An arginine on a loop, followed by a proline and a phenylalanine, was the landmark of this site, placing a positive charge beside two nonpolar rings. The target was a bacterial DUF4258 domain-containing protein, and its partner was a 94-residue minibinder. All structures and outcomes described here were computed predictions, and none was measured.

Target sequence: MKTALDLRSIDWERHVLERLLQRSIPREAVIEVLKIGECIEDYPDDRPFPSGLFLGWHGGKPLHVVVALNELAPRLFIITAYEPDLKHFEPDFRTRRGQ

Starting binder: QLVSDFLINDAFLAQVSEEELRDIARLLSSPEGLPEFFRKYSNAELRPDGDRVRVRLKIGGAPDDEVFEYSREEVEEFRRRMLALVREQLALRQ

The predicted pose of the binder on its target:
Amino acid sequence: MKTALDLRSIDWERHVLERLLQRSIPREAVIEVLKIGECIEDYPDDRPFPSGLFLGWHGGKPLHVVVALNELAPRLFIITAYEPDLKHFEPDFRTRRGQ
Amino acid sequence: QLVSDFLINDAFLAQVSEEELRDIARLLSSPEGLPEFFRKYSNAELRPDGDRVRVRLKIGGAPDDEVFEYSREEVEEFRRRMLALVREQLALRQ
């Protein structure tokens, strides 16, 4: 996702908010990752809107945030957020382990 | 209600072609069309599981365990509401 993000246009869906609570991830941590984190993967073919994976840090721990962008509105949709693990990612938390 | 309500809404429907709207109306005309609708117009896999429906998201490289559960009633309400919106959009484009 290479478009500059407009963080004032974030939509917070109920199930995402419940998932964040379950994982003890505050909304401010998600916003911080989107502000100063790194977009480490693009998914331009995701439907209904293109999506991206962001890496950032909160409380010394890595955090991944998945967002979708409706470029026409524009609006950001938080799809999910999680602490990456070493089953799926190398220790840099930006490189997926090989298949 | 569903994460798909969040992404597939009136703003999305205003952007799709008339041909796509007709296809969506066809798919949503019965509950059996829902799995194909989700596969074609969102990156989600929808599977019934008893009296629940599981929605597995394949957006943004999310982990395989990113699954949301809904009641059959919630999913049916989504189908009916979305079909009504699609039909309204088709009528407006005449």
């Amino acid at each position: 996702m290479k478009t500059a993000l407009d963080l004032r246009s974030i939509d917070w869906e109920r199930h995402v908010l419940e998932r964040l609570l379950q994982r003890s991830i505050p909304r401010e941590a998600v916003i911080e990752v989107l502000k100063i984190g790194e977009c480490i993967e693009d998914y331009p073919d995701d439907r209904p809107f293109p999506s991206g994976l962001f890496l950032g840090w909160h409380g010394g721990k890595p955090l991944h945030v998945v967002v979708a962008l409706n470029e026409l509105a524009p609006r950001l949709f938080i799809i999910t957020a999680y602490e990456p693990d070493l089953k799926h990612f190398e220790p840099d938390f930006r490189t997926r382990r090989g298949q | 209600q569903l994460v798909s309500d969040f992404l597939i809404n009136d703003a999305f429907l205003a952007q799709v072609s008339e041909e796509e709207l007709r296809d969506i109306a066809r798919l949503l005309s019965s509950p059996e069309g829902l799995p194909e609708f989700f596969r074609k117009y969102s990156n989600a896999e929808l599977r019934p599981d008893g009296d629940r429906v599981r929605v597995r998201l394949k957006i943004g490289g999310a982990p395989d365990d990113e699954v949301f559960e809904y009641s059959r009633e919630e999913v049916e309400e989504f189908r009916r509401r979305m079909l009504a919106l699609v039909r309204e959009q088709l009528a407006l484009r005449q």

Each mutant carried one or more swaps in the binder and was compared with the working design, the best so far. Swaps were carried forward only when the mutant ranked higher.

## Mutant 1: position 3

Val3Gln replaced a first-helix valine that only grazed target Glu13. When this swap was made, predicted binding stayed about level. The glutamine found no lasting partner, suggesting that this side chain mattered little here.

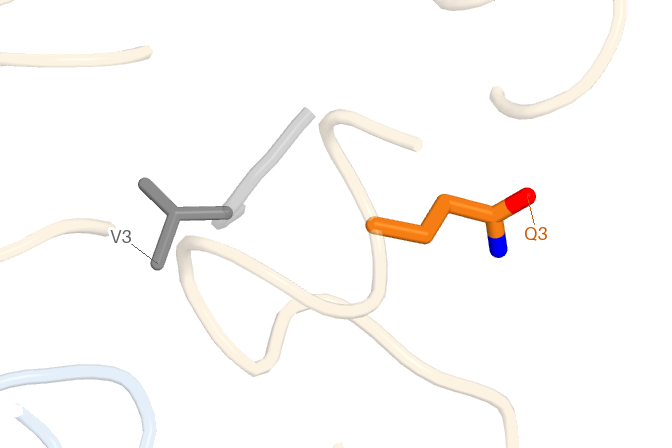
Val3Gln, with the old binder laid onto the new pose, the old side chain gray and the new orange; target residues, blue elsewhere, were too distant to draw. Here and below, any dashes link polar atoms that lie close in one sampled model; the discussion ignores those that don't recur across predictions.

## Mutant 2: positions 7, 8 and 41

Leu7Met+Ile8Met+Tyr41Leu changed a leucine resting on target Pro48, Phe77 and Ile79, plus two residues at the fringe of target Pro48. Incorporating these swaps sharply reduced predicted affinity. No reliable pose emerged. Flexible methionine may have fitted the nonpolar patch less well than leucine, but its effect was not isolated.

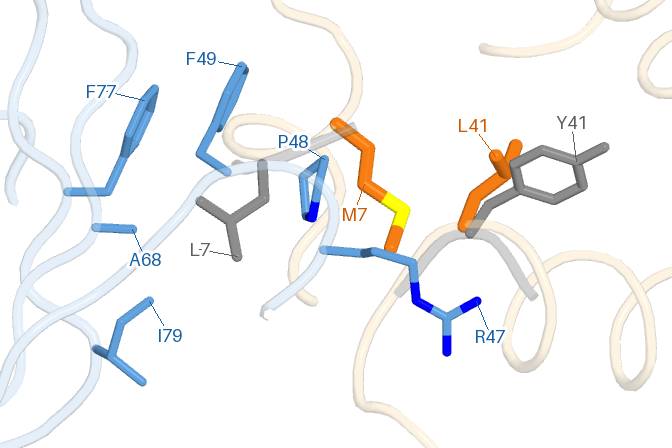
Leu7Met and Tyr41Leu near target Arg47, Pro48, Phe77 and Ile79.

## Mutant 3: positions 6 and 61

In Phe6Arg+Gly61Glu, the outgoing phenylalanine had lain against target Asp11, Glu13 and Phe77, and the glycine backbone had hydrogen-bonded to target Arg96. Benchmarked against the working design, this mutant ranked lower for predicted binding. Yet both new residues formed salt bridges, Arg6 with target Asp11 and Glu61 with target Arg96. Charged groups must shed water to pair, and these pairs perhaps failed to repay that cost.

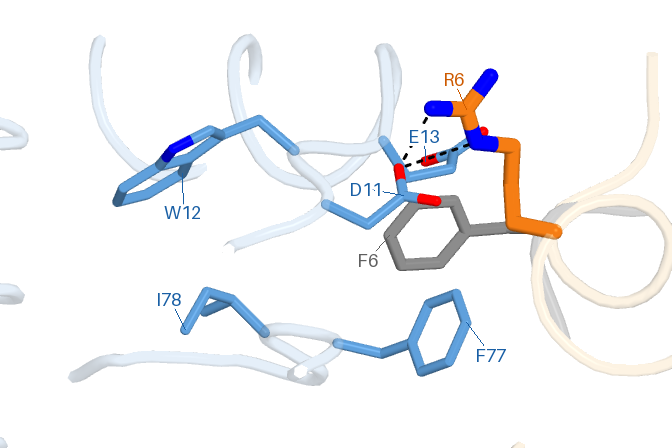
Phe6Arg beside target Asp11, Glu13 and Phe77.

## Mutant 4: positions 1, 7 and 41

Gln1Asp+Leu7Phe+Tyr41Gly altered the terminal glutamine, whose backbone bonded to target His15, the leucine on target Pro48, Phe77 and Ile79, and a tyrosine skimming target Arg47. The mutant was worth a look because it severely impaired modelled binding. Without a dependable pose, the cause stayed open: crowding at position 7, a helix loosened by glycine and the new charge were all candidates.

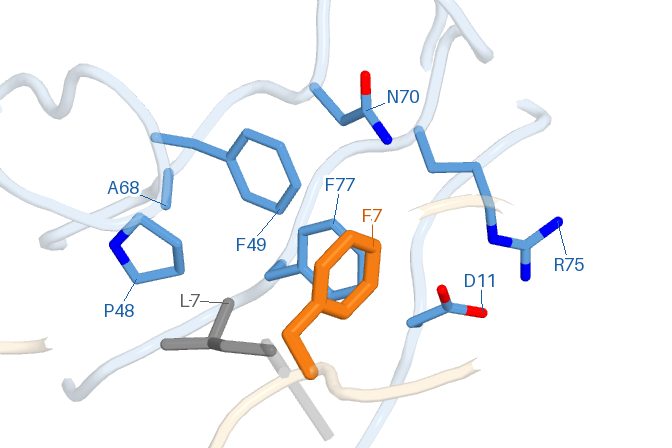
Leu7Phe laid onto the earlier pose, near target Pro48, Phe49, Ala68 and Phe77.

## Mutant 5: positions 1 and 42

Gln1Asp+Ser42Glu put acids in place of the glutamine at target His15 and a serine just reaching target Arg47 and Pro48. With these installed, the binder was predicted to be far inferior. It could not be placed with confidence. Both mutants containing Asp1 had failed badly, which cast suspicion on that swap without isolating it.

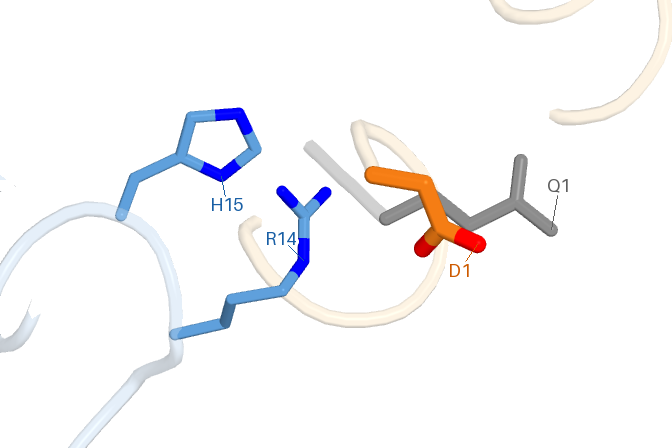
Gln1Asp laid onto the earlier pose, beside target Arg14 and His15.

## Mutant 6: positions 42, 59 and 66

Ser42Thr+Ile59Asp+Glu66Leu changed that same serine, an isoleucine against target Asp46 and Ile79, and a glutamate that paired with target Arg19 and Arg23 and hydrogen-bonded to Thr80. For predicted binding, the combination was detrimental. The pose was uncertain, but leucine could not form the salt bridges, and Asp59 might have repelled target Asp46.

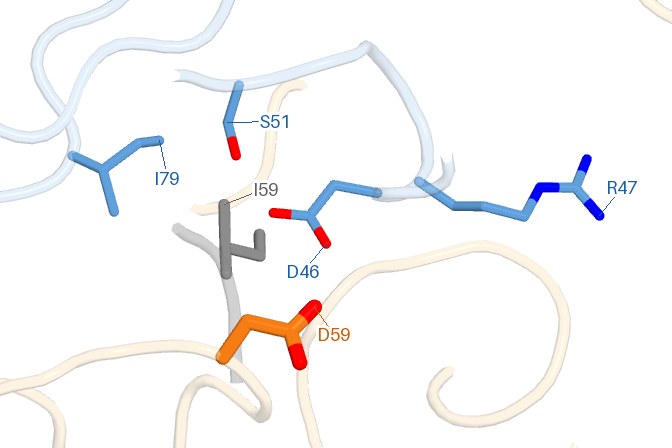
Ile59Asp laid onto the earlier pose, near target Asp46, Ser51 and Ile79.

## Mutant 7: positions 6, 41 and 70

Phe6Leu+Tyr41Glu+Tyr70Lys removed three rings: one on target Asp11, Glu13 and Phe77, one brushing Arg47 and Pro48, and one on His15. When these swaps were made, computed binding went down. No trustworthy pose remained, so lost aromatic packing was only a plausible explanation.

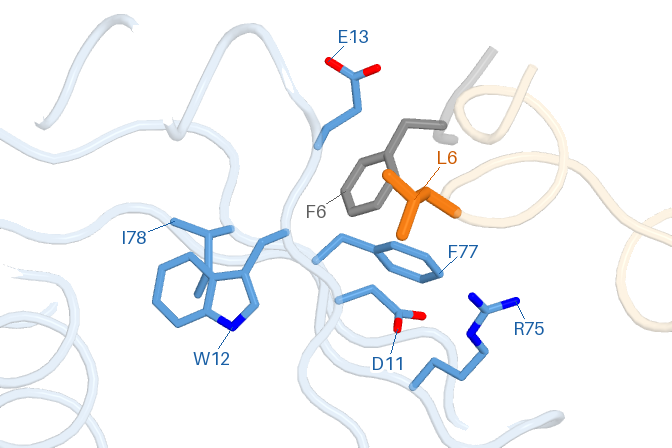
Phe6Leu with target Asp11, Trp12, Glu13 and Phe77.

## Mutant 8: positions 11 and 61

Ala11Glu+Gly61Ala enlarged an alanine that scarcely reached target Asn70 and the glycine bonded to target Arg96. Incorporating the pair boosted predicted affinity, and this became the working design. Glu11 hydrogen-bonded to target Asn70 and formed a salt bridge with Arg75, while the binder's Ala61 settled against target Tyr43. Either the well-placed charge or the added methyl group could have supplied the gain.

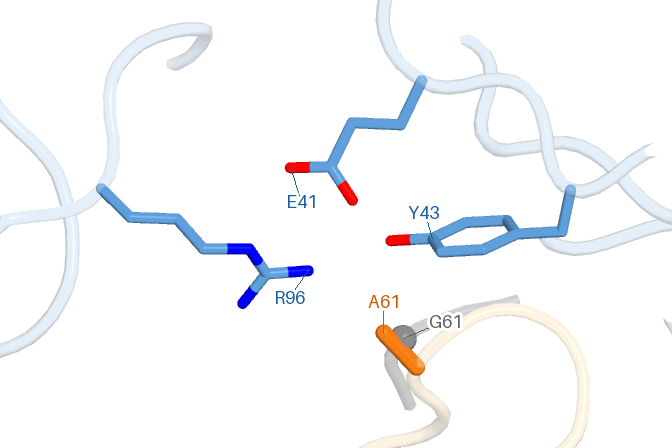
Gly61Ala near target Glu41, Tyr43 and Arg96.

## Mutant 9: position 5

Asp5Glu lengthened a first-helix acid that had no stable target contact. Set against the working design, the mutant ranked higher for predicted binding and was kept. Glu5 had no steady partner either, although binder Val3 now met target His15. The contacts offered no clear explanation; glutamate's greater preference for helices may have helped.

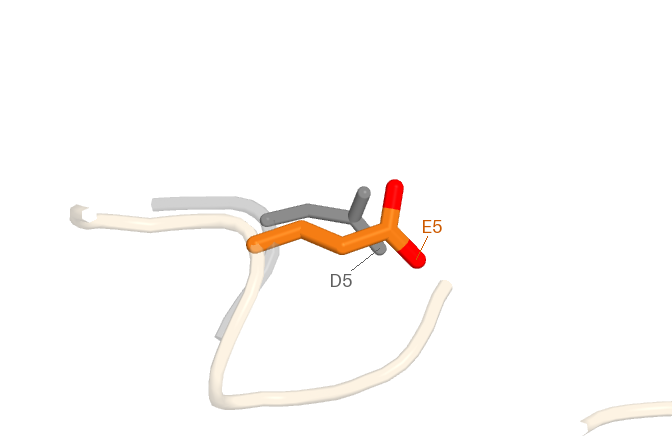
Asp5Glu, with no target residue near enough to draw.

## Mutant 10: positions 6, 9 and 60

Phe6Ala+Asn9Ser+Gly60Pro replaced the ring now spanning target Asp11, Trp12, Glu13 and Phe77, an asparagine grazing target Phe49 and Phe77, and a glycine grazing target Tyr43 and Asp46. The mutant deserved attention because it greatly weakened predicted binding. Ala6 reached only target Glu13, and Ser9 held nothing steadily. Pro60 gained contacts with target Tyr43 and Arg96, but the missing ring probably outweighed them.

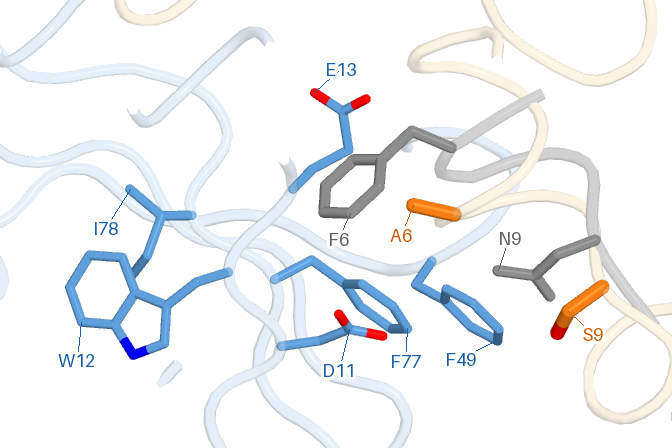
Phe6Ala and Asn9Ser near target Asp11, Glu13, Phe49 and Phe77.

## Mutant 11: positions 6 and 12

Phe6Ala+Phe12Met removed that same ring and another lying on target Arg47, Pro48 and Phe49. With both swaps installed, the binder proved much poorer in the prediction. Ala6 again kept only target Glu13, and Met12 held target Pro48 and Phe49 but lost Arg47. Thinner packing at two patches was the likely cause.

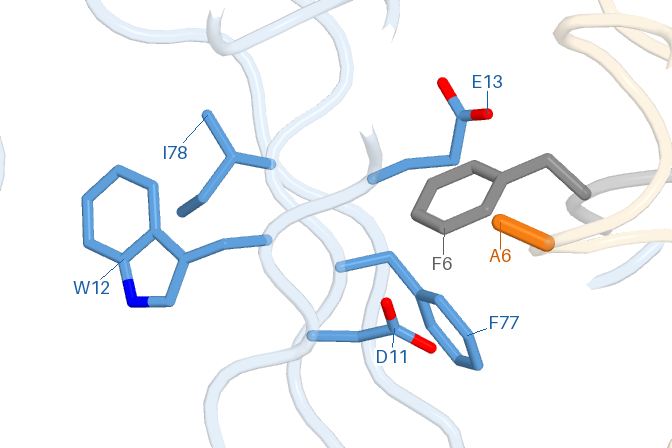
Phe6Ala facing target Asp11, Trp12, Glu13 and Phe77.

## Mutant 12: position 59

Ile59Arg put a charge where isoleucine currently leaned on target Ile79 and Thr80. For modelled binding, the swap was strongly detrimental. Arg59 touched target Ile79 but made no salt bridge, and binder Phe6 lost its contacts with target Asp11 and Glu13. An unpaired charge against a nonpolar surface was probably costly in this version of the loop.

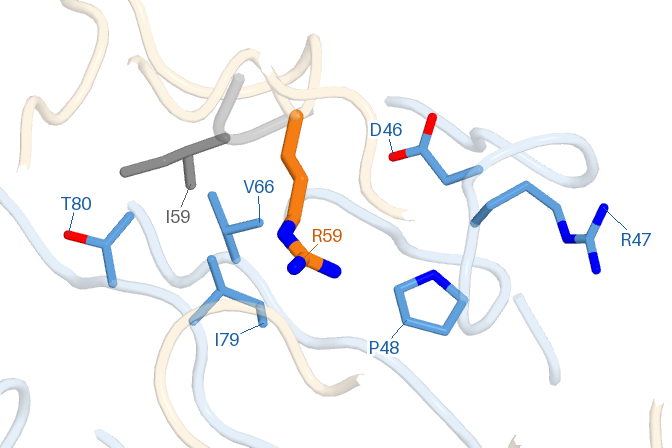
Ile59Arg among target Asp46, Val66, Ile79 and Thr80.

## Mutant 13: positions 12, 43 and 68

Phe12Tyr+Asn43Val+Phe68His changed the ring on target Arg47, Pro48 and Phe49, an asparagine then only bordering that loop, and a ring on target His15. When these swaps were made, predicted binding fell steeply. Tyr12 lost target Arg47, His68 left target His15, and Val43 met target Ile79. Disturbed packing at either ring could have contributed.

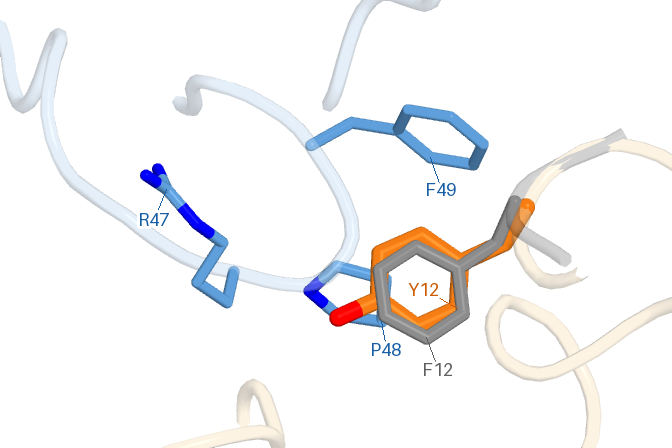
Phe12Tyr against target Arg47, Pro48 and Phe49.

## Mutant 14: positions 60, 62 and 68

Gly60Pro+Ala62Val+Phe68Tyr changed the glycine brushing target Tyr43 and Asp46, an alanine brushing target Val66, Tyr82 and Arg96, and the ring on target His15. Incorporating them raised predicted affinity, and all three entered the working design.

Pro60 rested on target Tyr43 and made a backbone hydrogen bond to Arg96, while binder Ala61 gained one to target Tyr43. Val62 remained peripheral, and Tyr68 kept target His15. Proline may have stiffened the loop in a useful shape, although its share was not isolated.

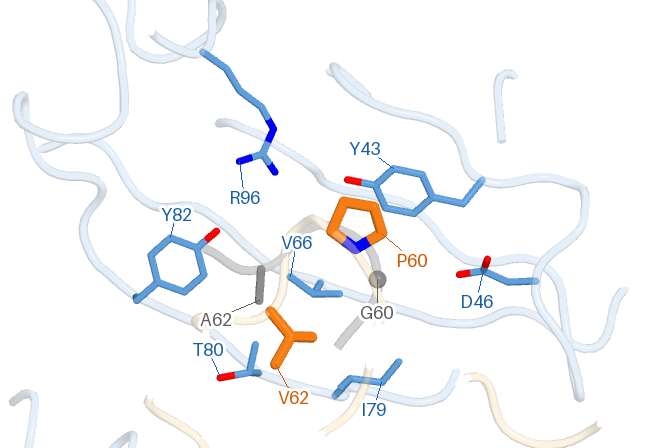
Gly60Pro and Ala62Val near target Tyr43, Val66, Tyr82 and Arg96.

## Mutant 15: positions 6 and 59

Phe6Ala+Ile59Arg replaced the ring on target Asp11, Trp12, Glu13 and Phe77, and the isoleucine that now lay on target Tyr43. Compared with the working design, the mutant ranked about equally for predicted binding and was not adopted. Ala6 retained only target Glu13, but Arg59 touched target Tyr43 and Val66 and paired with Asp46. The remodelled loop may have given arginine the partner it lacked earlier, offsetting the lost ring.

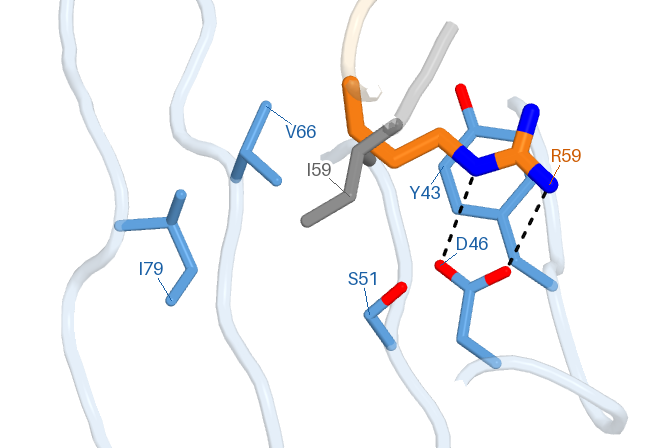
Ile59Arg with target Tyr43, Asp46 and Val66.

## Mutant 16: positions 8 and 20

Ile8Glu+Glu20Gly replaced an isoleucine on target Pro48 and a glutamate paired with target Arg47. This mutant was instructive because it badly impaired computed binding. Neither new residue held a contact, the pose shifted, and binder Phe6 lost target Asp11 and Trp12. Releasing two holds on the same target loop probably let the binder slide.

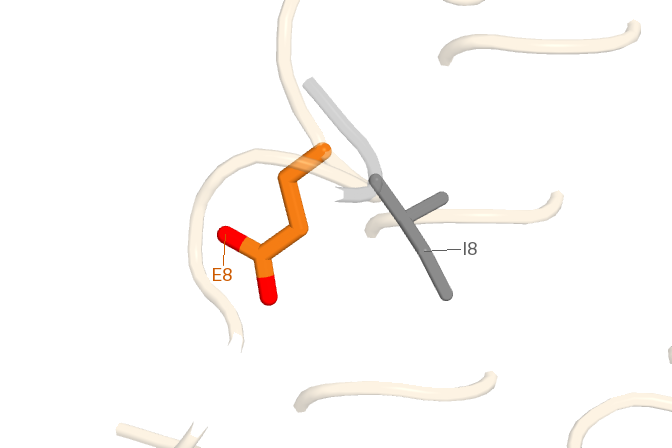
Ile8Glu, with the old binder laid onto the new pose and no target residue close enough to draw.

## Mutant 17: positions 61, 67 and 70

In Ala61Val+Val67Gln+Tyr70His, the outgoing alanine had nestled against target Tyr43, Leu53 and Val66, its backbone bonded to Tyr43 and Tyr82. The other two residues had only skimmed target Arg19 and His15, respectively. With these swaps installed, the binder was predicted to be inferior. Val61 merely grazed target Tyr82, Gln67 gained a backbone bond to target Arg19, and His70 stayed marginal. Branched valine was probably too bulky for alanine's niche.

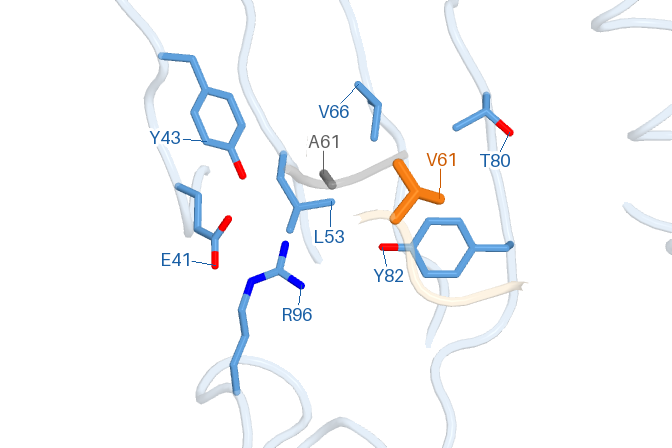
Ala61Val near target Tyr43, Leu53, Val66 and Tyr82.

## Mutant 18: position 11

Glu11Phe removed the acid that bonded to target Asn70 and paired with Arg75. For predicted binding, this was highly detrimental. The ring lay against target Ala73 and Arg75, but that packing apparently could not replace the hydrogen bond and salt bridge.

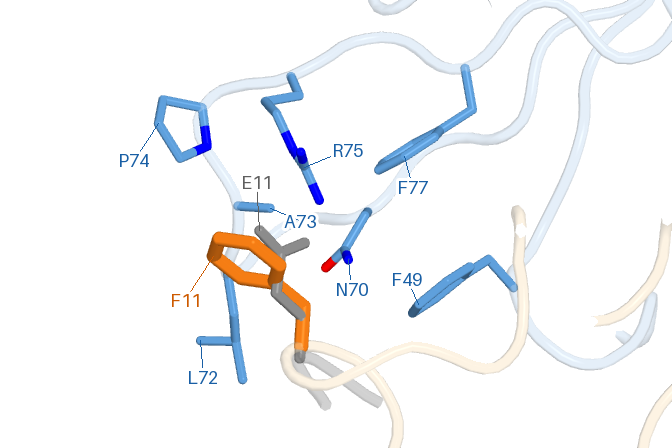
Glu11Phe beside target Asn70, Ala73 and Arg75.

## Mutant 19: position 6

Phe6Ala alone removed the ring from target Asp11, Trp12, Glu13 and Phe77. When this swap was made, predicted binding went down. Alanine reached only target Glu13, pointing to lost packing as the cause. Since mutant 15 differed only by Ile59Arg and had held level, the arginine appeared to have compensated there.

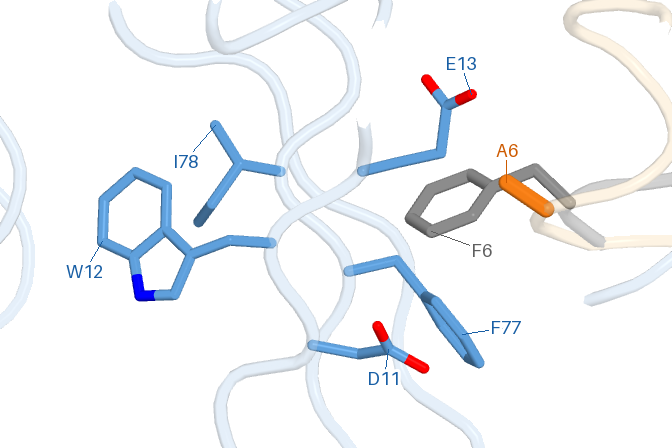
Phe6Ala opposite target Asp11, Trp12, Glu13 and Phe77.

## What the target wanted

The best design was mutant 14, carrying Asp5Glu+Ala11Glu+Gly60Pro+Gly61Ala+Ala62Val+Phe68Tyr relative to the start. It ranked far above the starting binder for predicted binding, and its interface was modelled with confidence.

Final binder: QLVSEFLINDEFLAQVSEEELRDIARLLSSPEGLPEFFRKYSNAELRPDGDRVRVRLKIPAVPDDEVYEYSREEVEEFRRRMLALVREQLALRQ

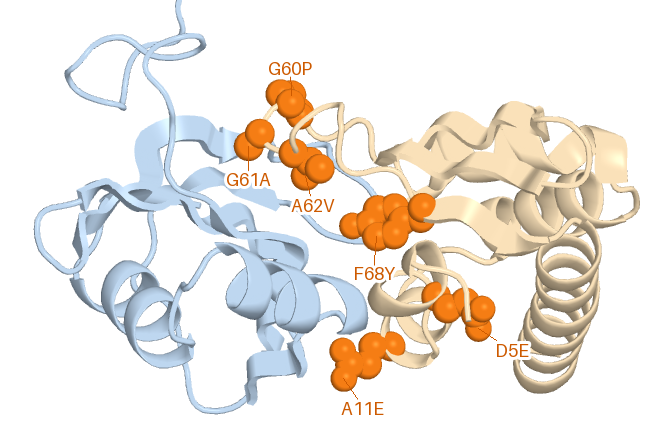
The final complex, with the target pale blue, the binder pale orange and side chains that differ from the start as orange spheres.

In the binder's first two helices, the predictions favored a phenylalanine at position 6 over target Trp12 and Phe77, a leucine at 7 against target Pro48, Ala68 and Phe77, and a glutamate at 11 for target Asn70 and Arg75. The target loop from Arg47 to Phe49 was held by the binder's nonpolar Ile8 and Phe12 and acidic Glu20. Single swaps supported positions 6 and 11, as well as glutamate at the noncontacting position 5; the case for the others rested on combined swaps.

Further along the binder, the predictions favored a loop with proline at 60 and a small alanine at 61 against target Tyr43, an acid at 66 for target Arg19 and Arg23, and phenylalanine or tyrosine at 68 on target His15, again on evidence from combined swaps. Arginine at 59 appeared useful only when it could pair with target Asp46. The changes to avoid, by these predictions, were trimming the anchoring rings, crowding position 61, removing acids that faced target arginines, and leaving a charge unpaired against a nonpolar surface.